Engineer: What surface of the target does this nanobody cover?

Analyst: A mostly helical face of a YdbL family protein from Oceanospirillaceae, where lysines and arginines surround hydrophobic side chains, with a few acidic residues nearby. The structures and binding effects we discuss may be plausible, but all are computed and none is measured.

Engineer: Here is the target: MIKYALKTVMKPFILLTLMFSLANTAWALSLDEAKSQGLVGELSNGYLGLVKNGNAAVKNLVDDINRKRRAAYAAKAKKAGVELKIIEIRIGERLQERANKGEYVQRSNGQWQQK

And the starting nanobody: EVQLVESGGGLVQPGGSLRLSCAASGFTITSYTMAWFRQAPGKEREGVSGIDPEIDVAYYADSVKGRFTISSDNAKNTVYLQMNSLRPEDTAVYYCARQPRKSLGGSFSPANAYWGKGTLVTVSS

Predicted complex (target, then binder):
Amino acid sequence: MIKYALKTVMKPFILLTLMFSLANTAWALSLDEAKSQGLVGELSNGYLGLVKNGNAAVKNLVDDINRKRRAAYAAKAKKAGVELKIIEIRIGERLQERANKGEYVQRSNGQWQQK
Amino acid sequence: EVQLVESGGGLVQPGGSLRLSCAASGFTITSYTMAWFRQAPGKEREGVSGIDPEIDVAYYADSVKGRFTISSDNAKNTVYLQMNSLRPEDTAVYYCARQPRKSLGGSFSPANAYWGKGTLVTVSS
Repeated sequence: MIKYALKTVMKPFILLTLMFSLANTAWALSLDEAKSQGLVGELSNGYLGLVKNGNAAVKNLVDDINRKRRAAYAAKAKKAGVELKIIEIRIGERLQERANKGEYVQRSNGQWQQK
Repeated sequence: EVQLVESGGGLVQPGGSLRLSCAASGFTITSYTMAWFRQAPGKEREGVSGIDPEIDVAYYADSVKGRFTISSDNAKNTVYLQMNSLRPEDTAVYYCARQPRKSLGGSFSPANAYWGKGTLVTVSS
């Protein structure tokens, strides 16, 4: 029965890899879902913030999107010849204004408000 | 009825350029996030670039950043993808997609998307 343990180790590794791939796909959280669940909301500066303590997946989603948003805002500011902060504030105001009913926006005083 | 009509695909040599167009009808693109996806043979459809046409904010997959540029002409209700420095691995059917507006900067999720028919891009000698 000792020989059985060595061969079993390789099979669980392959199975775990398959399950990990499928589980990751099934558990991936979209921005739409995170907003609908009240986990994230729009800050006044054009970036996402955590409304509640989120798990690692929610935090990673916010960080990834904010990185992409900052790159997009920086490119837009460079093209327009304005400071990045100007773009961030203008976009932030618009994103909060157009947020759907039930989504969260953060007021300038730091309080979260549900639309 | 909602329609997305892609055009501008074709055969191009490595290092070349193509410009794709997506003419939208049945809705106004400024009410949505618009995106380009691509699907190579035997692979899953993957996100390439997205734009919020109302605020003119664009984002890109890492694999195309610096080479591809998404843009819109809101008066023509049309989205464009300028593809430069093309590589053989860019060979795919390219799809225009309408996504929910609240997806700005989000992952390129195929959920809740409305799809065009696609246009073939082949990068080969």

Numbering is sequential along each chain, with no antibody scheme. Where do they meet?

Analyst: In the binder's CDR2, D52, E54 and D56 form salt bridges with the target's R98, R94 and K76, while I55 and V57 add packing. In CDR3, R101 lies against the target's R98, K102 pairs with its E103, and L104 reaches its R69 and L95.

Engineer: What happens in CDR3 with R to Y at position 101 and N to T at position 112?

Analyst: Predicted affinity decreases. R101 packs against the target's R98 despite their like charges, whereas tyrosine finds no lasting contact. T112 loses the asparagine's faint touch on the target's D32. Lost packing may outweigh relieved repulsion, though neither substitution is tested alone.

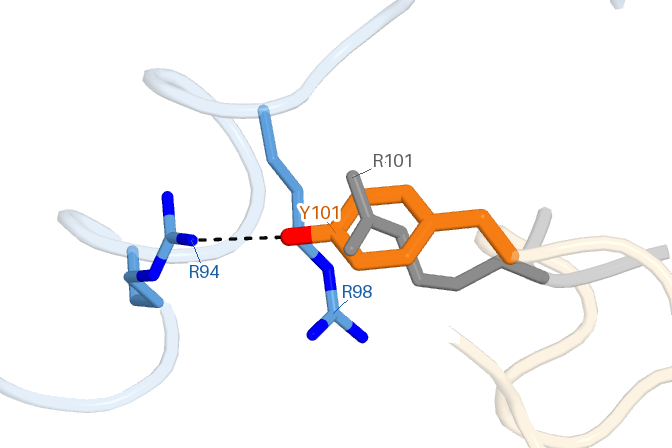
R to Y at position 101 near the target's R94 and R98, with the old side chain gray, the new one orange and target residues blue. Only one of the repeated predictions is pictured each time, with dashes for its possible hydrogen bonds; some don't hold up in repeat predictions, and the text doesn't count them.

Engineer: And I to L at position 55, with S to D at position 103?

Analyst: This mutant comes out ahead in the prediction and becomes the best design so far. L55 keeps the backbone hydrogen bond to the target's K76 and the packing on I91 and R94, and adds R98. Binder D103, like the serine, hardly meets the target, but neighboring K102 gains a salt bridge to the target's D32. Either substitution could be responsible.

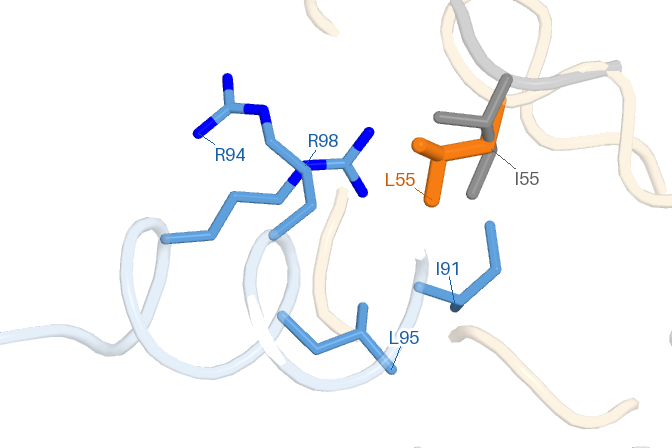
I to L at position 55 among the target's I91, R94, L95 and R98, with the old binder overlaid on the new pose.

Engineer: Building on that, what about K to S at position 102?

Analyst: It is expected to be a stronger binder, and it is carried forward. The lysine's salt bridges to the target's D32 and E103 vanish, and serine makes no stable contact. But the binder shifts: its D103 now pairs with the target's K35 and hydrogen-bonds to R69 through backbone, and L55 reaches L95, although V57 leaves Y73. Removing the lysine seems to let the loop settle more favorably.

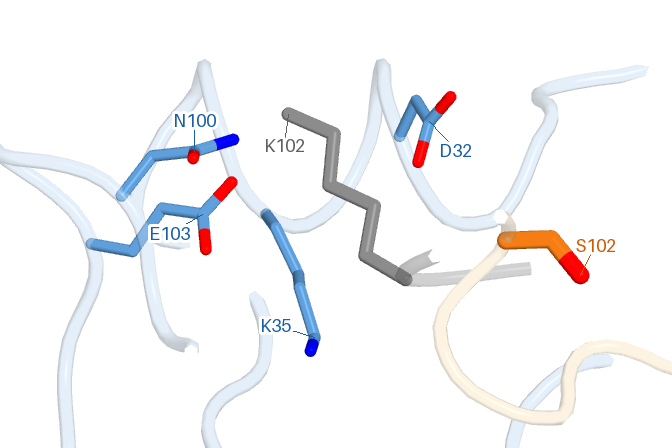
K to S at position 102, with the target's D32, K35, N100 and E103.

Engineer: Next is L to Y at position 55, V to T at position 57 and D to L at position 103.

Analyst: That mutant underperforms badly in silico. It cannot be placed on the target reliably, so its contacts are unknown. It alters the leucine's packing site, makes the loosely engaged position 57 more polar, and removes the charge pairing with the target's K35 and R98. The blame cannot be divided.

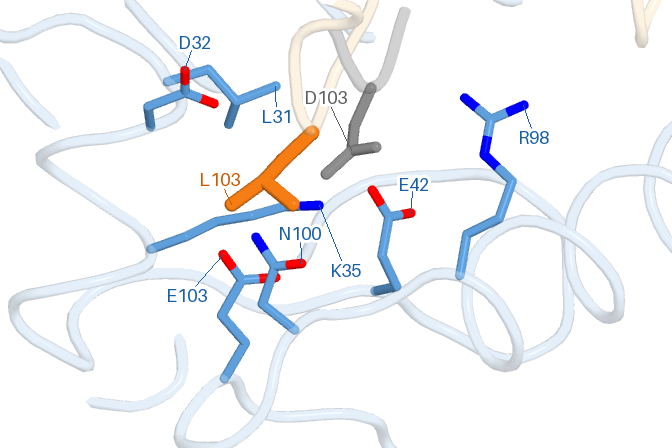
D to L at position 103, overlaid on the earlier pose near the target's K35, E42, R98 and E103.

Engineer: How about E to D at position 54, V to I at position 57 and G to E at position 105?

Analyst: Predicted affinity increases, making this the best design so far. The shorter D54 keeps both salt bridges to the target's R94 and R98. I57 packs against Y73, K76 and I91, where valine made only glancing contacts. E105 rests on the target's L31 and I65, which glycine merely brushed, and hydrogen-bonds to the L31 backbone. The larger side chains plausibly fill spare room, though the credit belongs to the set.

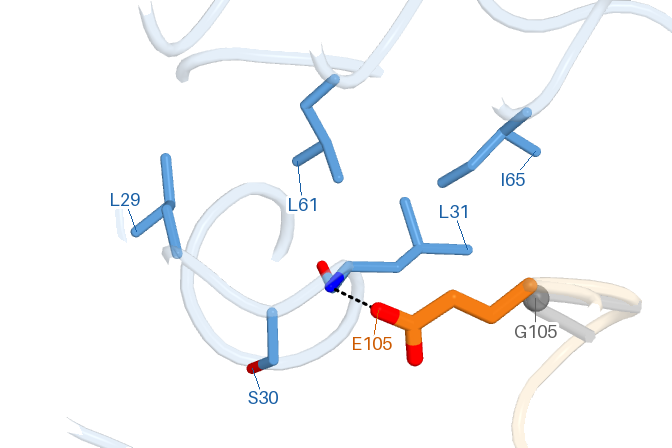
G to E at position 105, with the target's L29, S30, L31, L61 and I65.

Engineer: What does D to V at position 103 do to that design?

Analyst: It is predicted to be strongly deleterious. The aspartate bridges the target's K35 and R98, makes the backbone bond to R69 and packs on L95, while valine only grazes L31. Pairing with two positive residues appears to be worth much more than escaping the target's nearby acids, E42 and E103.

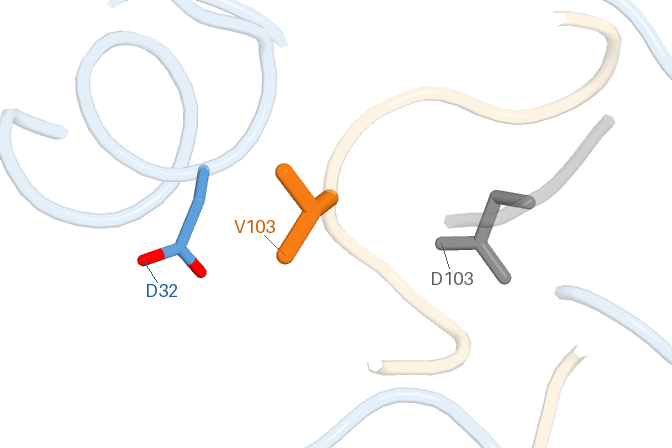
D to V at position 103 near the target's D32, with the old binder overlaid on the new pose.

Engineer: And E to Y at position 105?

Analyst: The mutant comes out behind in the prediction. Tyrosine still lies against the target's I65 but loses both the packing and the hydrogen bond at L31. A rigid ring probably fits this spot less well than the flexible glutamate.

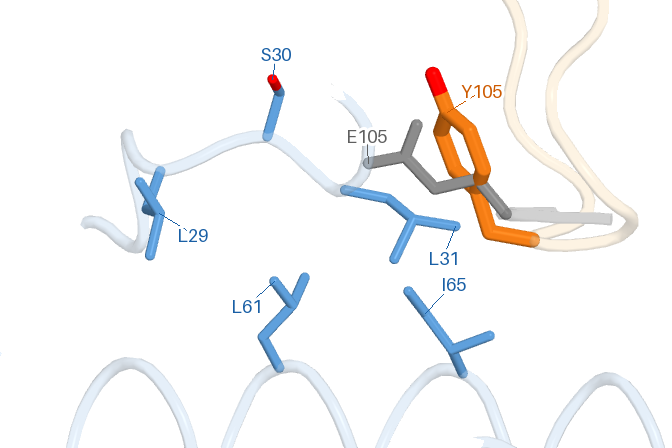
E to Y at position 105, with the target's L29, S30, L31, L61 and I65.

Engineer: Take D to W at position 52, with S to L at position 107.

Analyst: This is expected to be a much weaker binder. Tryptophan trades the salt bridge to the target's R98 for packing on L95 and R98, and L107 loses the serine's slight contact with K68. The binder moves, pulling L55 and R101 off R98 and I57 off Y73. Added bulk seems a poor replacement for the charge, though position 107 may contribute.

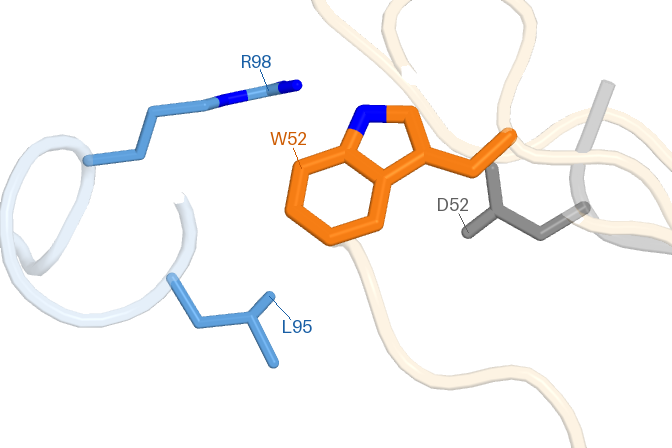
D to W at position 52, beside the target's L95 and R98.

Engineer: What about D to N at position 56, L to Y at position 104 and S to D at position 107?

Analyst: Predicted affinity decreases sharply, and no dependable binding arrangement emerges. Asparagine lacks the charge that pairs with the target's K76, tyrosine enlarges a residue packed against R69 and Y73, and position 107 was only skimming K68. Which matters most is unresolved.

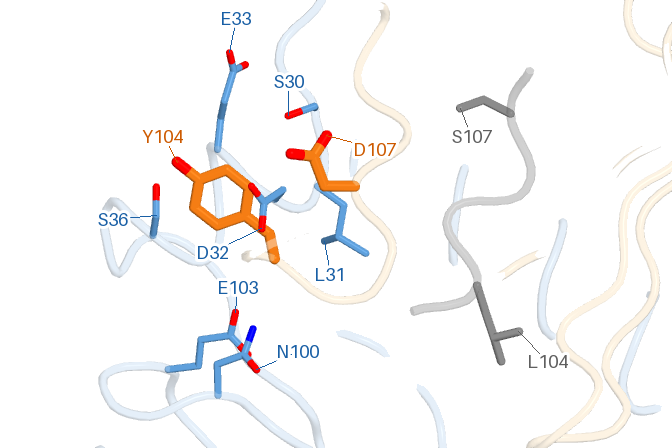
L to Y at position 104 and S to D at position 107, overlaid on the earlier pose near the target's S30, L31, D32 and E33.

Engineer: Suppose we restore two starting residues, with D to S at position 103 and E to G at position 105.

Analyst: That comes out far behind in the prediction. Serine loses the bridges to the target's K35 and R98, and glycine loses the hold on L31. The binder repositions, and a new salt bridge from its D62 to the target's R67 evidently cannot compensate. This agrees with the single substitutions at both positions.

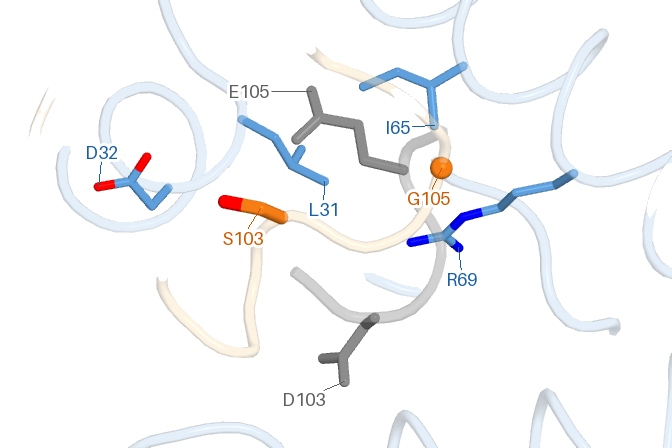
D to S at position 103 and E to G at position 105 near the target's L31, D32, I65 and R69, with the old binder overlaid on the new pose.

Engineer: And L to D at position 104, with E to I at position 105?

Analyst: The pair is predicted to be neutral, so the best design so far stays. D104 gives up packing on the target's R69 and Y73, while I105 exchanges the L31 and I65 contacts for a backbone bond to R69. In the shifted complex, binder D56 loses the target's K76, but D62 gains R67. The new contacts may offset the losses, though they do not clearly explain the tie.

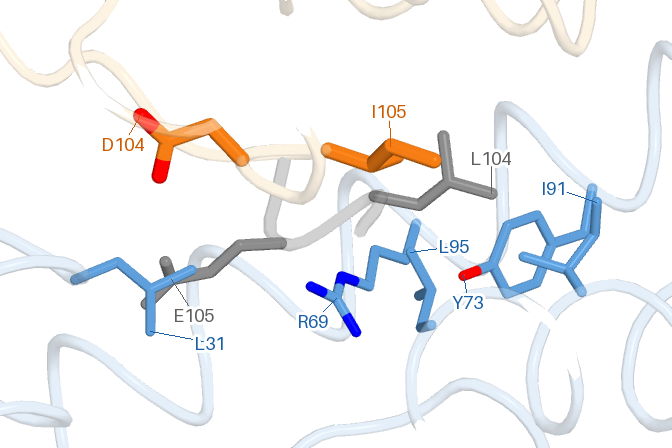
L to D at position 104 and E to I at position 105 near the target's L31, R69 and Y73, with the old binder overlaid on the new pose.

Engineer: What if D to S at position 103 and E to G at position 105 come with F to I at position 108?

Analyst: Predicted affinity again decreases steeply. The same salt bridges and L31 hydrogen bond disappear, and the binder slips. F108 has no persistent target contact, and isoleucine only brushes the target's S30 and D32, offering no apparent rescue.

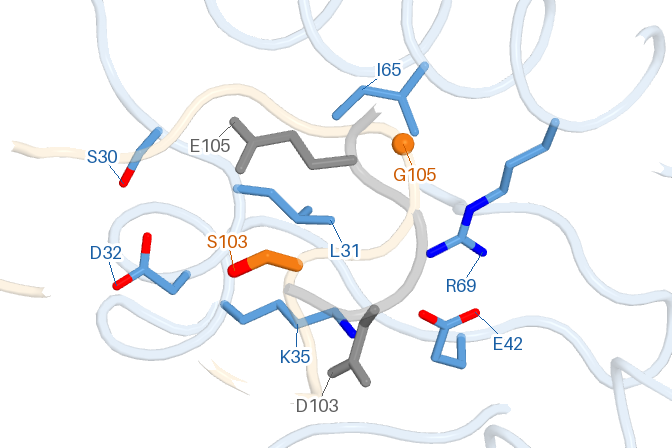
D to S at position 103 and E to G at position 105, with the target's L31, D32, K35, I65 and R69.

Engineer: How does A to Q at position 111 fare?

Analyst: Predicted affinity is essentially unchanged, and the substitution is not kept. Neither side chain holds a contact with the target, which probably explains the tolerance. Binder I57 loses its packing on the target's I91 at no evident cost.

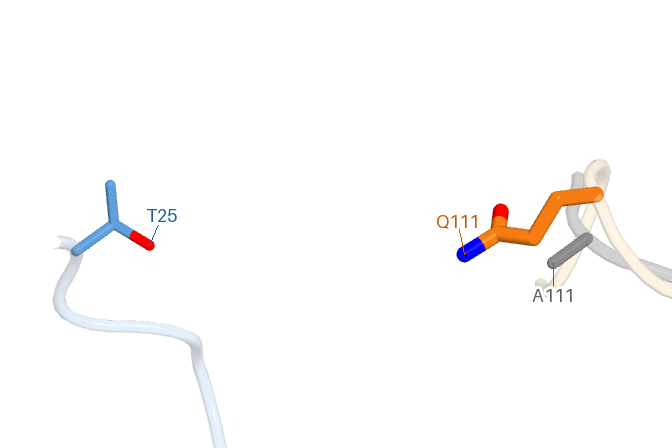
A to Q at position 111, with the target's T25.

Engineer: In CDR2, what about D to L at position 54 and L to H at position 55?

Analyst: The mutant is expected to be a far weaker binder, and its placement on the target is uncertain. It removes the acid pairing with the target's R94 and R98, and puts a polar ring where leucine meets I91 and L95. Either could plausibly disrupt this patch.

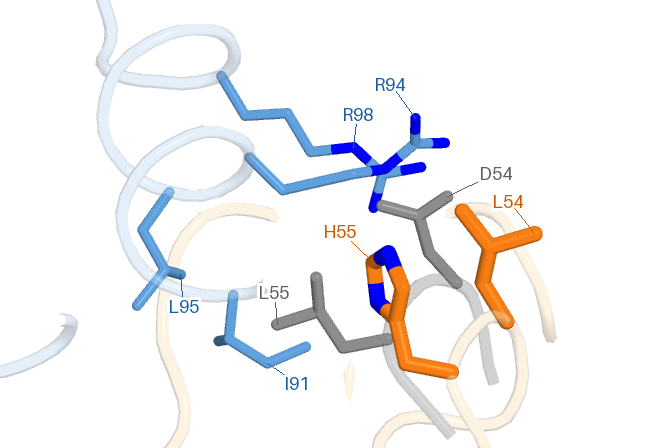
D to L at position 54 and L to H at position 55, with the target's I91, R94, L95 and R98.

Engineer: And L to Y at position 55 by itself?

Analyst: It underperforms in silico. Tyrosine keeps the packing on the target's I91, R94 and L95 but loses R98. The binder's D52 also loses its bridge to R98, and D56 its backbone bond to K76, suggesting that the larger ring displaces its neighbors.

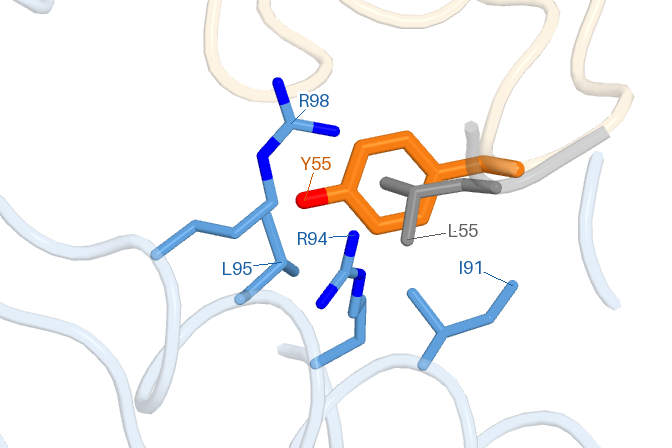
L to Y at position 55, among the target's I91, R94, L95 and R98.

Engineer: What follows from D to N at position 52?

Analyst: It is predicted to be highly deleterious. Asparagine is nearly the same shape but uncharged, and the salt bridge to the target's R98 fades to a marginal contact. Binder E105 also loses its hydrogen bond to the target's L31. This points to the charge itself as what position 52 needs.

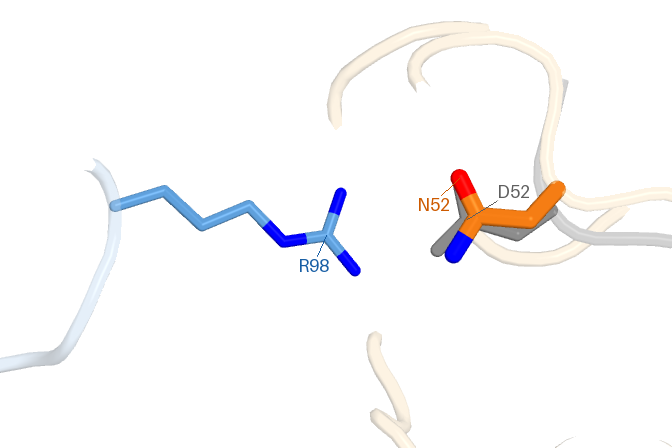
D to N at position 52, beside the target's R98.

Engineer: Consider D to T at position 52, S to L at position 102 and G to A at position 106.

Analyst: That mutant comes out a long way behind in the prediction. Threonine loses the bridge to the target's R98. L102, unlike the serine, packs against that arginine, while binder R101 turns toward the target's D32 and E103. A106 touches the target's K68 but lacks glycine's backbone bond to it. Losing the charge at 52 could suffice, judging by the asparagine.

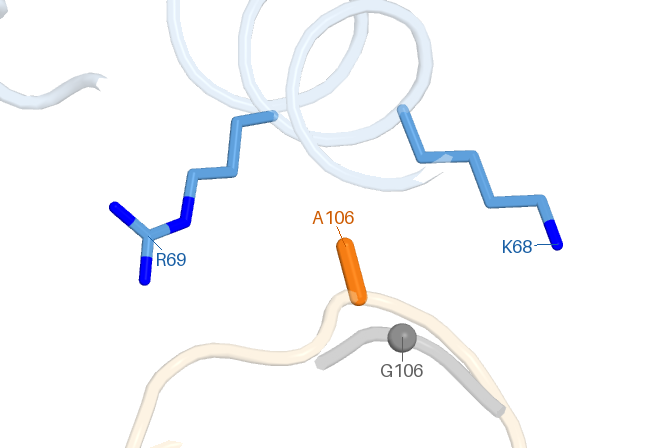
G to A at position 106, with the target's K68 and R69.

Engineer: And D to M at position 56, with S to P at position 102?

Analyst: It underperforms severely in silico. Methionine loses the salt bridge and backbone bond to the target's K76. Proline packs on R98, and binder R101 again leaves it for the target's D32 and E103. Either the missing acid or a stiffened CDR3 could be at fault.

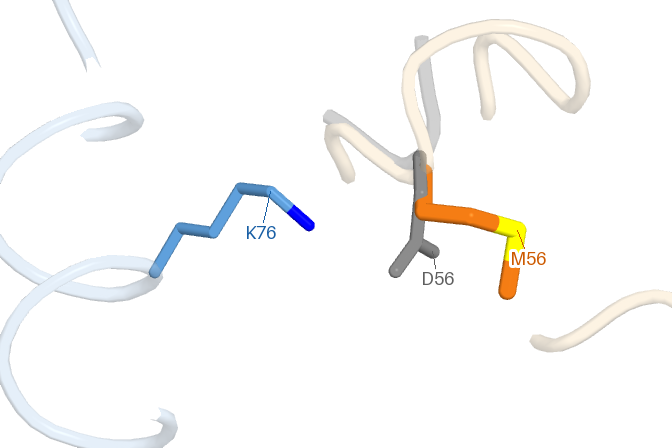
D to M at position 56, beside the target's K76.

Engineer: Which design is best overall?

Analyst: The one combining E to D at position 54, I to L at 55, V to I at 57, K to S at 102, S to D at 103 and G to E at 105. It is expected to be a much stronger binder than the start, with a confidently modelled interface.

Its sequence is: EVQLVESGGGLVQPGGSLRLSCAASGFTITSYTMAWFRQAPGKEREGVSGIDPDLDIAYYADSVKGRFTISSDNAKNTVYLQMNSLRPEDTAVYYCARQPRSDLEGSFSPANAYWGKGTLVTVSS

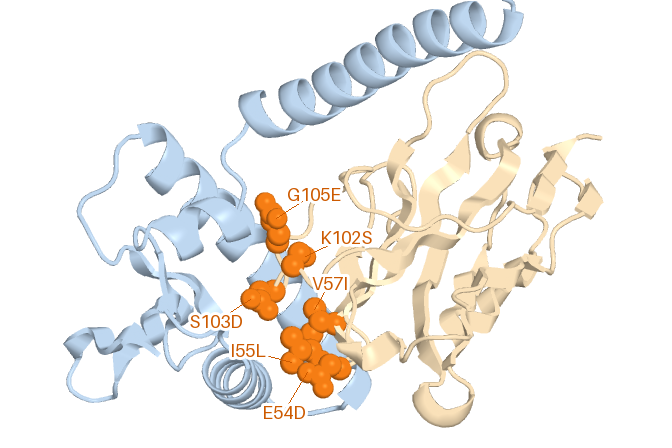
The final complex, with the target pale blue, the binder pale orange and side chains that differ from the start as orange spheres.

Engineer: So what does this target want from a binder?

Analyst: The predictions favor acids facing its basic residues. The clearest cases are binder D52 against the target's R98, and binder D103 between the target's K35 and R98. Acids at 54 and 56, facing R94, R98 and K76, also look useful, though they are never changed alone.

Between those charges, the predictions favor aliphatic packing, with leucine at 55 and isoleucine at 57 against the target's Y73, I91 and L95. In CDR3 they prefer serine to lysine at 102, and glutamate to tyrosine at 105 beside the target's L31, although 104 and 105 tolerate one joint change. They argue against neutralizing 52 or 103, putting tyrosine at 55 or 105, and assuming that every added salt bridge helps.